A lone leucine stands out among the mostly polar loop residues at this site on a DUF3768 domain-containing protein from Acaryochloris. Beside it, strands present a phenylalanine, an arginine and a lysine.

Target sequence: MTITEATQATTIAQLNDRFRQGDHTLGQVYTTQLVQGLSSEEQQELFRLVRTFDDFNLSNDPRGEHNFGRIKFKGEVFNFKIDYYSPDLIHGSEDPEDLTITIRVLTLMHSSEY

Starting antibody Fv: VH: QVQLQESGPGLVKPSETLSLTCTVSGFSISDGELHWVRQAPGKGLEWLGVIFDENIIYYNTPFTSRLTISVDTSKNQFSLKLSSVTAADTAVYYCARTSEFAIAHWGQGTLVTVSS VL: EIVLTQSPDFQSVTPKEKVTITCRASQSVGDVLHWYQQKPDQSPKLLIKHADELASGIPSRFSGSGSGTDFTLTINSLEAEDAATYYCQQNYDAPVTFGQGTKLEIK

Here is the predicted structure of the unmutated complex.
Amino acid sequence: MTITEATQATTIAQLNDRFRQGDHTLGQVYTTQLVQGLSSEEQQELFRLVRTFDDFNLSNDPRGEHNFGRIKFKGEVFNFKIDYYSPDLIHGSEDPEDLTITIRVLTLMHSSEY
Amino acid sequence: QVQLQESGPGLVKPSETLSLTCTVSGFSISDGELHWVRQAPGKGLEWLGVIFDENIIYYNTPFTSRLTISVDTSKNQFSLKLSSVTAADTAVYYCARTSEFAIAHWGQGTLVTVSS
Amino acid sequence: EIVLTQSPDFQSVTPKEKVTITCRASQSVGDVLHWYQQKPDQSPKLLIKHADELASGIPSRFSGSGSGTDFTLTINSLEAEDAATYYCQQNYDAPVTFGQGTKLEIK
Repeated sequence: MTITEATQATTIAQLNDRFRQGDHTLGQVYTTQLVQGLSSEEQQELFRLVRTFDDFNLSNDPRGEHNFGRIKFKGEVFNFKIDYYSPDLIHGSEDPEDLTITIRVLTLMHSSEY
Repeated sequence: QVQLQESGPGLVKPSETLSLTCTVSGFSISDGELHWVRQAPGKGLEWLGVIFDENIIYYNTPFTSRLTISVDTSKNQFSLKLSSVTAADTAVYYCARTSEFAIAHWGQGTLVTVSS
Repeated sequence: EIVLTQSPDFQSVTPKEKVTITCRASQSVGDVLHWYQQKPDQSPKLLIKHADELASGIPSRFSGSGSGTDFTLTINSLEAEDAATYYCQQNYDAPVTFGQGTKLEIK
């Protein structure tokens, strides 16, 4: 990874961290069927684990963007994933750092749904 | 079904360049996380490097001056070049792919002998 | 560089016994620690991923545990076919590293 690529990834990571931690002006949050099947208390705890997640490493985050994480919860594995869409919500964003052309989507899912 | 197959010369002279190709099938190489790993006869596994995409490549420290890993997406091929080889580079060379965040699919390996 | 140190280097074991192999990392790798089995003249085979997740097709007599720096691979009732060399591997940080290996033989 070059110095320029590392600086770019740091900026994207900061935006993704803000979004994941509660700044939903940056995008939208979804859950999958298996997550929706958890109790309200379990879902609340799982989202707390998403908001406090800090175990980004070579395996889950090789680009340094903080856009994916694995969470072990009650003997199961859940993933969060942040995707970058253009405003049409069909095509990918051309520049994830440009908030005027990017809508972030966080999806919280059971690992079997990924 | 994911498959990986190493190919290249089995004998390389000292000081020359070892060149191997890994042909992959069952997935697009642009979507793959691909590794080279080697094993000298009777020894353990030694990681050489990984490519996540054309722009993100990591090399093991002893090899940074001699090793080039590259990809040709049009041919679905992943390559290794190791320059200035010595007898210490004699090993079985594996290409391998990450699945579900762990290295799960391995080629059968190819022995490369460095000898006069 | 994260060094993985396995123990023991070699163990001769009786079928049906419980076998424990350890892997110690020189710094924390979270749960990003995987175990491989390698039989002579074969490619490595993934056994355990992320410390304790059994890989597809692996018999339930294999299990893993640990987090951070100390990890254990357990074979709960050894079978003759389990004679092999076992490696731990981390990809928490570059460079990716393997343990030195543990060779199991059947008495």

All structures here are predictions, and each outcome is computed from the modelled interface rather than measured. Numbering is sequential along each chain. Binder residues are marked VH or VL, and unmarked residues are the target's. Each design builds on the best design so far, and its substitutions carry forward only if they improve on it.

What do VH Y58F and VL D52N do? VH Tyr58 rests against Leu58, and VL Asp52 forms a salt bridge with Lys72.

Result: The pair is predicted to be harmless. VH Phe58 keeps the leucine contact and VL Asn52 hydrogen-bonds to Lys72, so this particular charge seems dispensable.

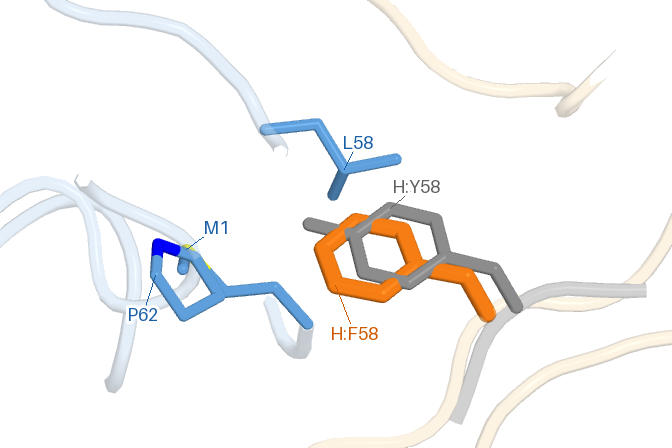
VH Y58F with target Leu58 and Pro62; close-ups show the old side chain gray, the new one orange and target residues blue. Dashes in these pictures mark polar contacts in a single prediction; the text goes by what most predictions agree on, which may be fewer bonds.

What if VL D52N comes with VL A94L? VL Asp52 pairs with Lys72, while VL Ala94 only grazes Leu58.

Result: The predicted effect is strongly negative, and no reliable pose emerges. Since VL D52N is tolerated in the previous design, the likelier cause is the larger leucine crowding the target loop.

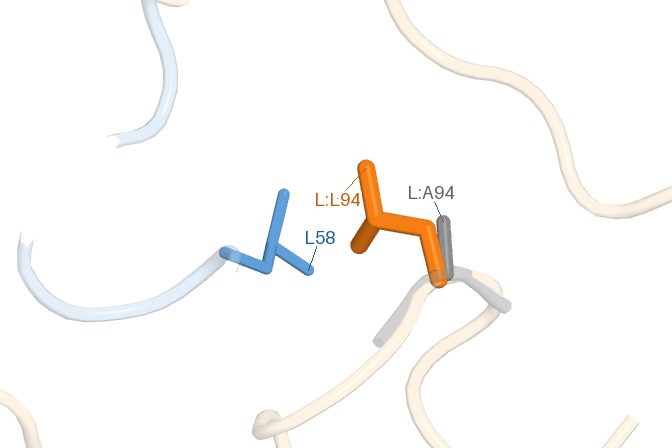
VL A94L, laid onto the earlier pose, beside target Leu58.

How do VH F52I and VL D31Y fare? VH Phe52 lies against Leu58 and Pro62. VL Asp31 bridges to Arg70 and Lys72 but sits near the like-charged Asp55.

Result: The predicted effect is neutral. VH Ile52 meets Pro62 and Arg63, while VL Tyr31 hydrogen-bonds to the Arg70 backbone and leans on Lys72. These contacts may offset the lost salt bridges, including that between VL Glu53 and Lys72.

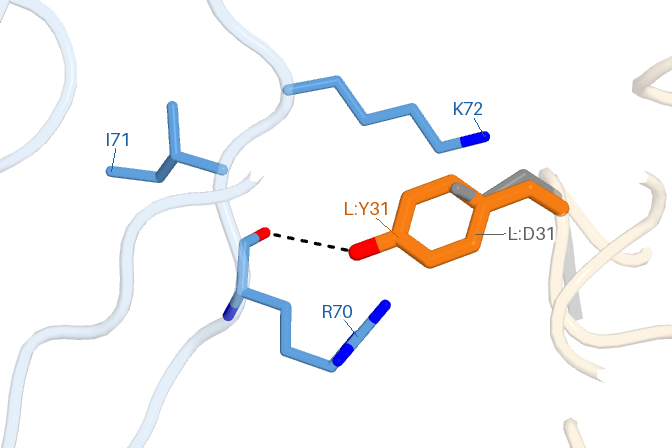
VL D31Y with target Arg70, Ile71 and Lys72.

What about VL D31A with VL D93S? VL Asp31 pairs with Arg70 and Lys72, and VL Asp93 just brushes Leu58.

Result: This design is expected to hurt. VL Ser93 stays marginal and VL Ala31 hardly reaches Lys72, suggesting a cost to removing salt bridges with nothing in their place.

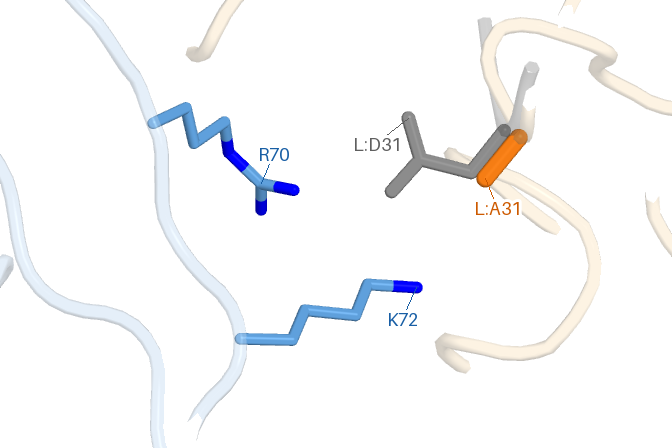
VL D31A with target Arg70 and Lys72.

What follows from VH I56P and VL D93N? VH Ile56 lies along Arg63, and VL Asp93 skims Leu58.

Result: Little change is expected. VH Pro56 touches Pro62 instead, perhaps an even trade, and VL Asn93 remains peripheral. VH Phe101 loses a backbone hydrogen bond to Ser59.

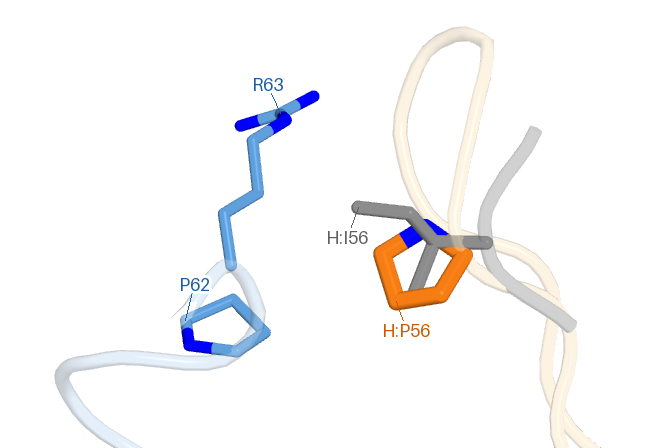
VH I56P with target Pro62 and Arg63.

How about VH F101E with VL D93Y? VH Phe101, in CDR-H3, contacts Asn60, Phe68 and Arg70, and its backbone bonds to Ser59. VL Asp93 grazes Leu58.

Result: The substitutions are predicted to be harmful. VH Glu101 hydrogen-bonds to Asn57 but leaves Phe68 and Arg70, and VL Tyr93 finds no lasting partner. The backbone bond from VL Asn91 to Ser59 also goes. The strand surface probably prefers a nonpolar side chain here.

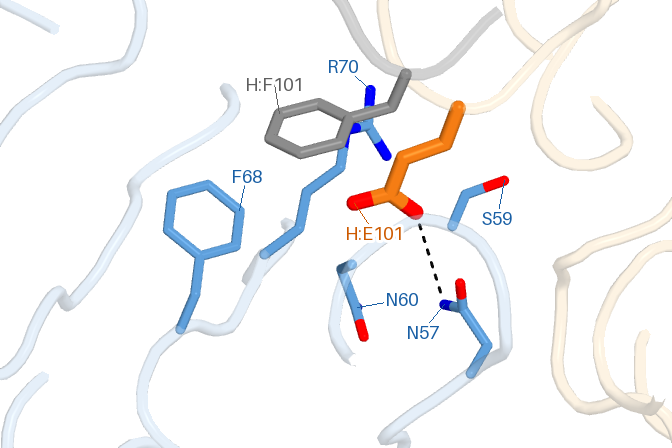
VH F101E with target Asn57, Ser59, Asn60, Phe68 and Arg70.

What happens with VH F52E and VH Y58L? Both original CDR-H2 rings touch Leu58, and VH Phe52 also meets Pro62.

Result: The predicted effect is negative. The antibody docks differently, with VH Glu52 at Lys81 and Tyr114, and VH Leu58 on Asn60 and Phe68. The rings may help fix the original orientation.

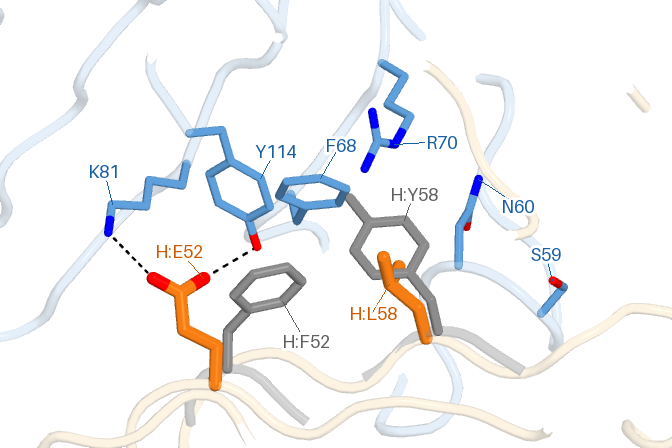
VH Y58L and F52E, with the binders overlaid, near target Asn60, Phe68, Lys81 and Tyr114.

What do VL G30S and VL N91F bring? VL Gly30 has no stable contact, and VL Asn91, in CDR-L3, bonds backbone to backbone with Ser59.

Result: The predicted effect is strongly positive, making this the best design so far. VL Ser30 hydrogen-bonds to Asp55, and VL Phe91 keeps the backbone bond while covering Leu58 and Ser59. VL Asp31 loses its bridge to Arg70, and VH Phe101 swaps its Ser59 bond for packing. Burial of the leucine, the new polar bond or both could explain the gain.

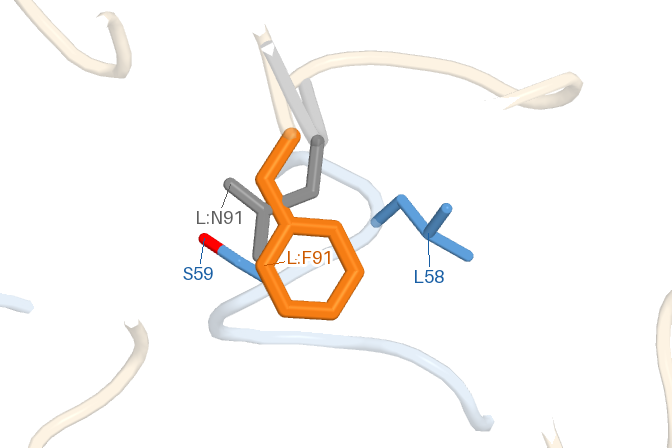
VL N91F with target Leu58 and Ser59.

On this background, what do VH F52V and VL D31Y do? VH Phe52 covers Leu58 and Pro62, and VL Asp31 pairs with Lys72 near Asp55.

Result: Together they are expected to hurt. VH Val52 contacts Pro62 and Arg63, and VL Tyr31 again meets Lys72 and the Arg70 backbone. These contacts resemble those of the tolerated isoleucine design, so they leave the difference unexplained.

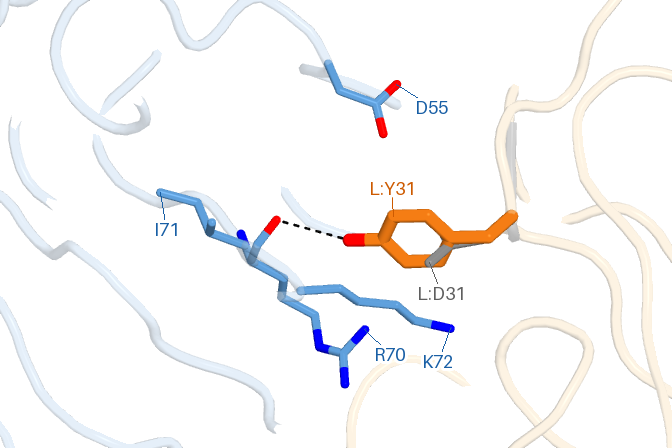
VL D31Y with target Asp55, Arg70 and Lys72.

How does VH F101I combine with VL D31W? VH Phe101 touches Ser59, Asn60, Phe68 and Arg70, while VL Asp31 bridges to Lys72.

Result: The design is predicted to be very harmful. VH Ile101 retains only Ser59 and Arg70. VL Trp31 lies over Arg70 and Lys72, while VL His50 loses its packing against Arg70 and VL Glu53 its salt bridge there. The bulky indole may disturb this network, though the isoleucine could share the blame.

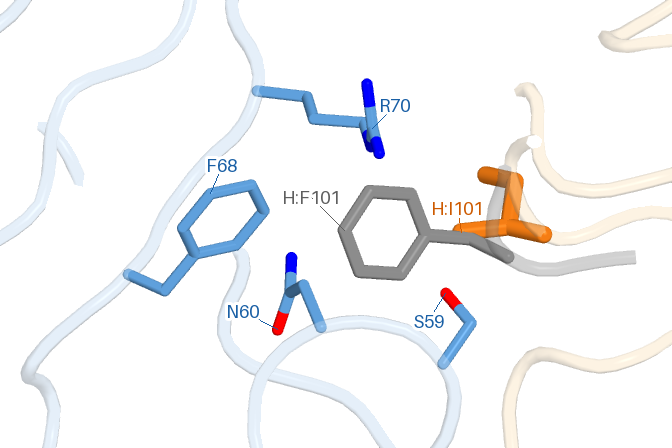
VH F101I with target Ser59, Asn60, Phe68 and Arg70.

What comes of VH N55Y and VL Y92R? VH Asn55 has no regular partner. VL Tyr92 rests on Asn57 and shares a backbone bond with Leu58.

Result: They are predicted to be harmless. VH Tyr55 stays unengaged, and VL Arg92 keeps both contacts while adding a salt bridge to Asp55. The cost of shedding water from the charges may cancel that gain.

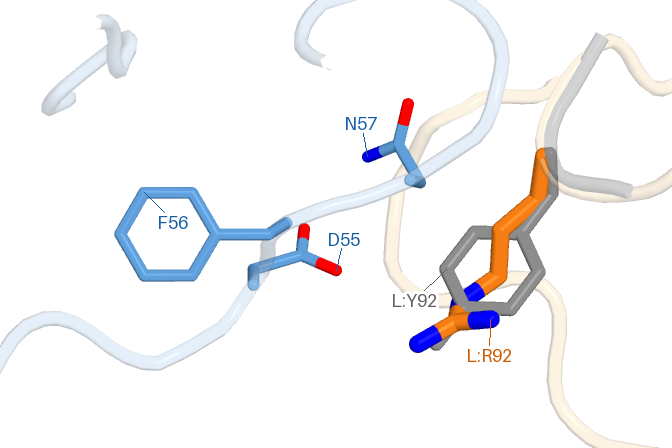
VL Y92R with target Asp55, Phe56 and Asn57.

What about VH I56E with VL H50Y? VH Ile56 touches Arg63. VL His50 lies against Arg70, hydrogen-bonds to it and makes a backbone bond to Lys72.

Result: A negative effect is predicted. VH Glu56 touches Arg63 without forming a salt bridge. VL Tyr50 hydrogen-bonds to Ser59 in place of Arg70, and VH Phe101 comes off that arginine, so the larger ring may unsettle its neighbours.

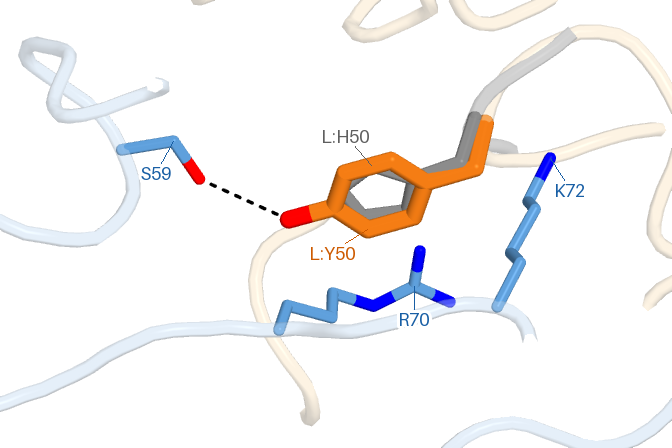
VL H50Y with target Ser59, Arg70 and Lys72.

What do VH N55Y and VH I57E change? Neither VH Asn55 nor VH Ile57 consistently touches the target.

Result: The pair is expected to hurt. Neither new residue engages the target, and VH Phe101 merely trades packing on Ser59 for a backbone bond. The contacts offer no clear reason.

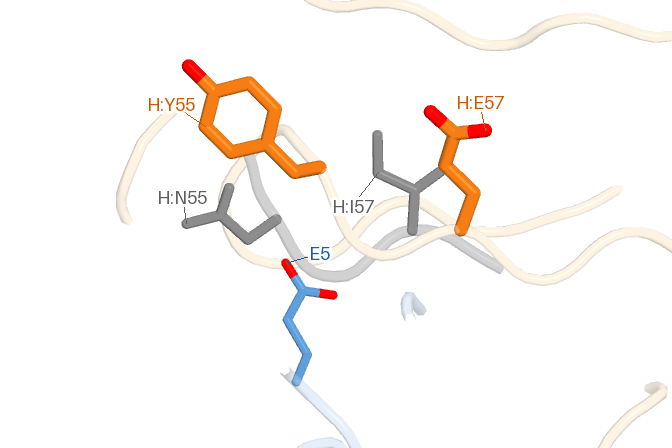
VH N55Y and I57E with target Glu5.

How do VL F91R and VL Y92L fare? VL Phe91 covers Leu58 and Ser59, VL Tyr92 rests on Asn57, and both bond to the target loop's backbone.

Result: They are expected to hurt severely. The complex cannot be modelled with confidence, so new contacts are unknown. Losing both rings and placing a charge beside Leu58 is a plausible cause.

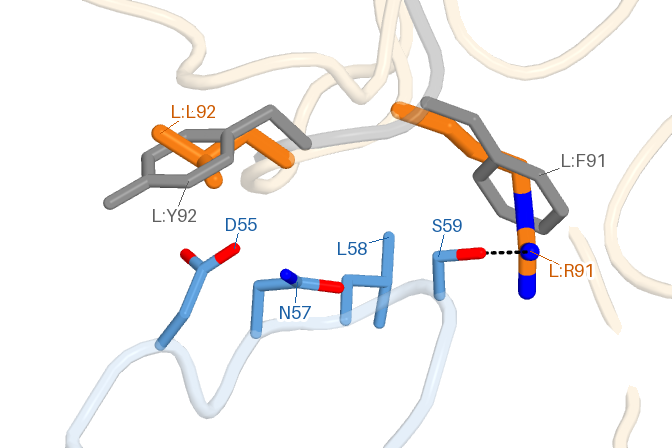
VL F91R and Y92L with target Asp55, Asn57, Leu58 and Ser59.

What happens with VH I56L and VH F101L? VH Ile56 contacts Arg63, and VH Phe101 spans Ser59, Asn60, Phe68 and Arg70.

Result: The pair is predicted to be helpful and gives the best design so far. VH Leu56 reaches Pro62 as well as Arg63, and VH Leu101 keeps all but Phe68. Leucine's shape may fit better at either position, but the contributions cannot be separated.

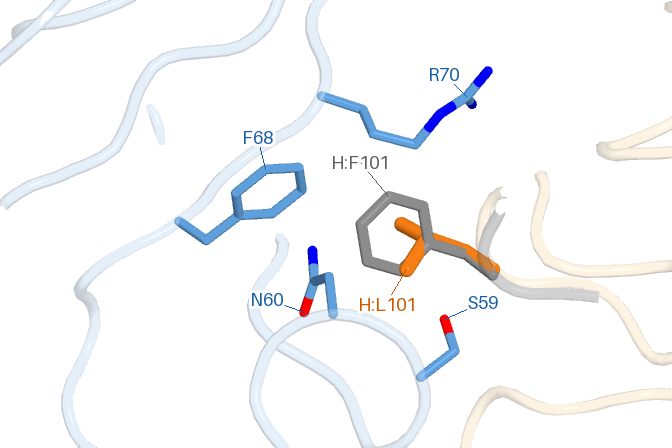
VH F101L with target Ser59, Asn60, Phe68 and Arg70.

What follows from VH D53N and VH Y58F? VH Asp53 forms a salt bridge with Arg63. VH Tyr58 touches Leu58 and now hydrogen-bonds to the Pro62 backbone.

Result: The predicted effect is negative. VH Asn53 scarcely reaches Arg63, and VH Phe58 keeps only the leucine contact. The earlier tolerance of VH Y58F points to the salt bridge, although the hydroxyl may now matter too.

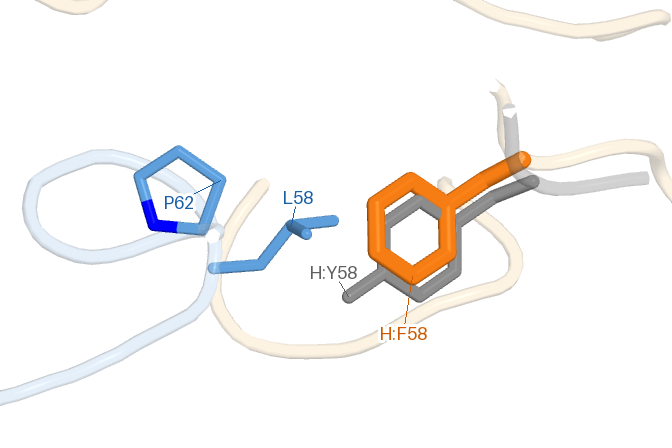
VH Y58F with target Leu58 and Pro62.

What do VH F52L and VL D93N do? VH Phe52 sits against Leu58 and Pro62, and VL Asp93 brushes Leu58.

Result: This design is predicted to be harmful. VH Leu52 holds only Pro62, VH Leu56 slips off that proline, and VL Asn93 stays marginal. Thinner packing on the loop is the likely cause.

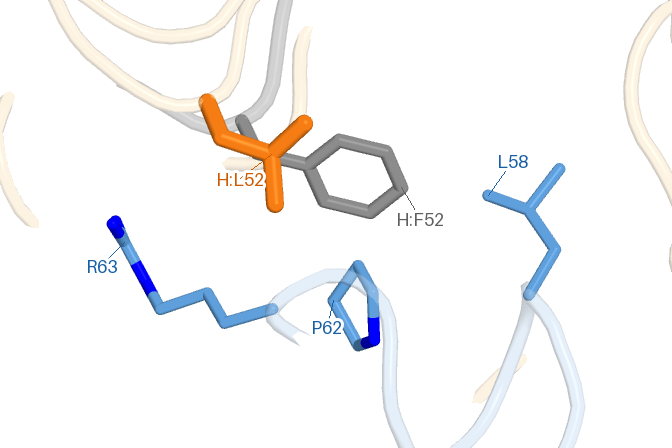
VH F52L with target Leu58, Pro62 and Arg63.

The best design overall carries VH I56L, VH F101L, VL G30S and VL N91F. Its interface is confidently modelled, and it is predicted to be far better than the start.

Final sequence: VH: QVQLQESGPGLVKPSETLSLTCTVSGFSISDGELHWVRQAPGKGLEWLGVIFDENLIYYNTPFTSRLTISVDTSKNQFSLKLSSVTAADTAVYYCARTSELAIAHWGQGTLVTVSS VL: EIVLTQSPDFQSVTPKEKVTITCRASQSVSDVLHWYQQKPDQSPKLLIKHADELASGIPSRFSGSGSGTDFTLTINSLEAEDAATYYCQQFYDAPVTFGQGTKLEIK

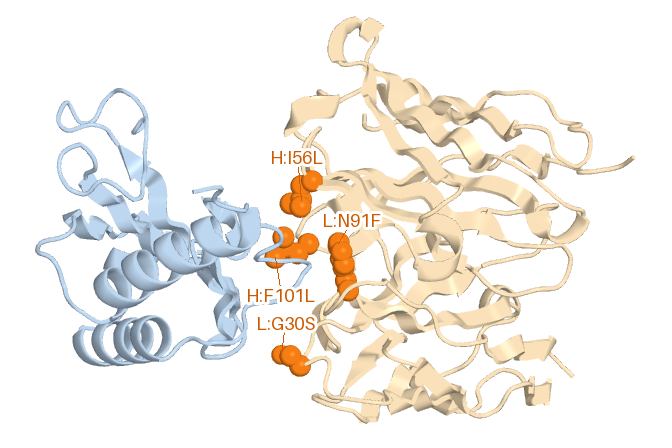
The final complex, with the target pale blue, the binder pale orange and side chains that differ from the start as orange spheres.

What does this target want from a binder? The predictions favor aromatic rings around Leu58, from VH Phe52, VH Tyr58 and VL Phe91, with the backbones of VL positions 91 and 92 bonded to the target loop. They favor leucines at VH 56 and 101 and a small hydrogen-bond donor at VL 30 facing Asp55, though these gains appear only in paired substitutions. The basic residues are well served by VH Asp53 at Arg63, and by VL Asp31, VL His50 and VL Glu53 around Arg70 and Lys72.

The predictions disfavor designs with extra bulk at VL 50 or 94, charge at VH 52, VH 101 or VL 91, or alanine or tryptophan at VL 31. Giving up a salt bridge appears tolerable only where another contact replaces it.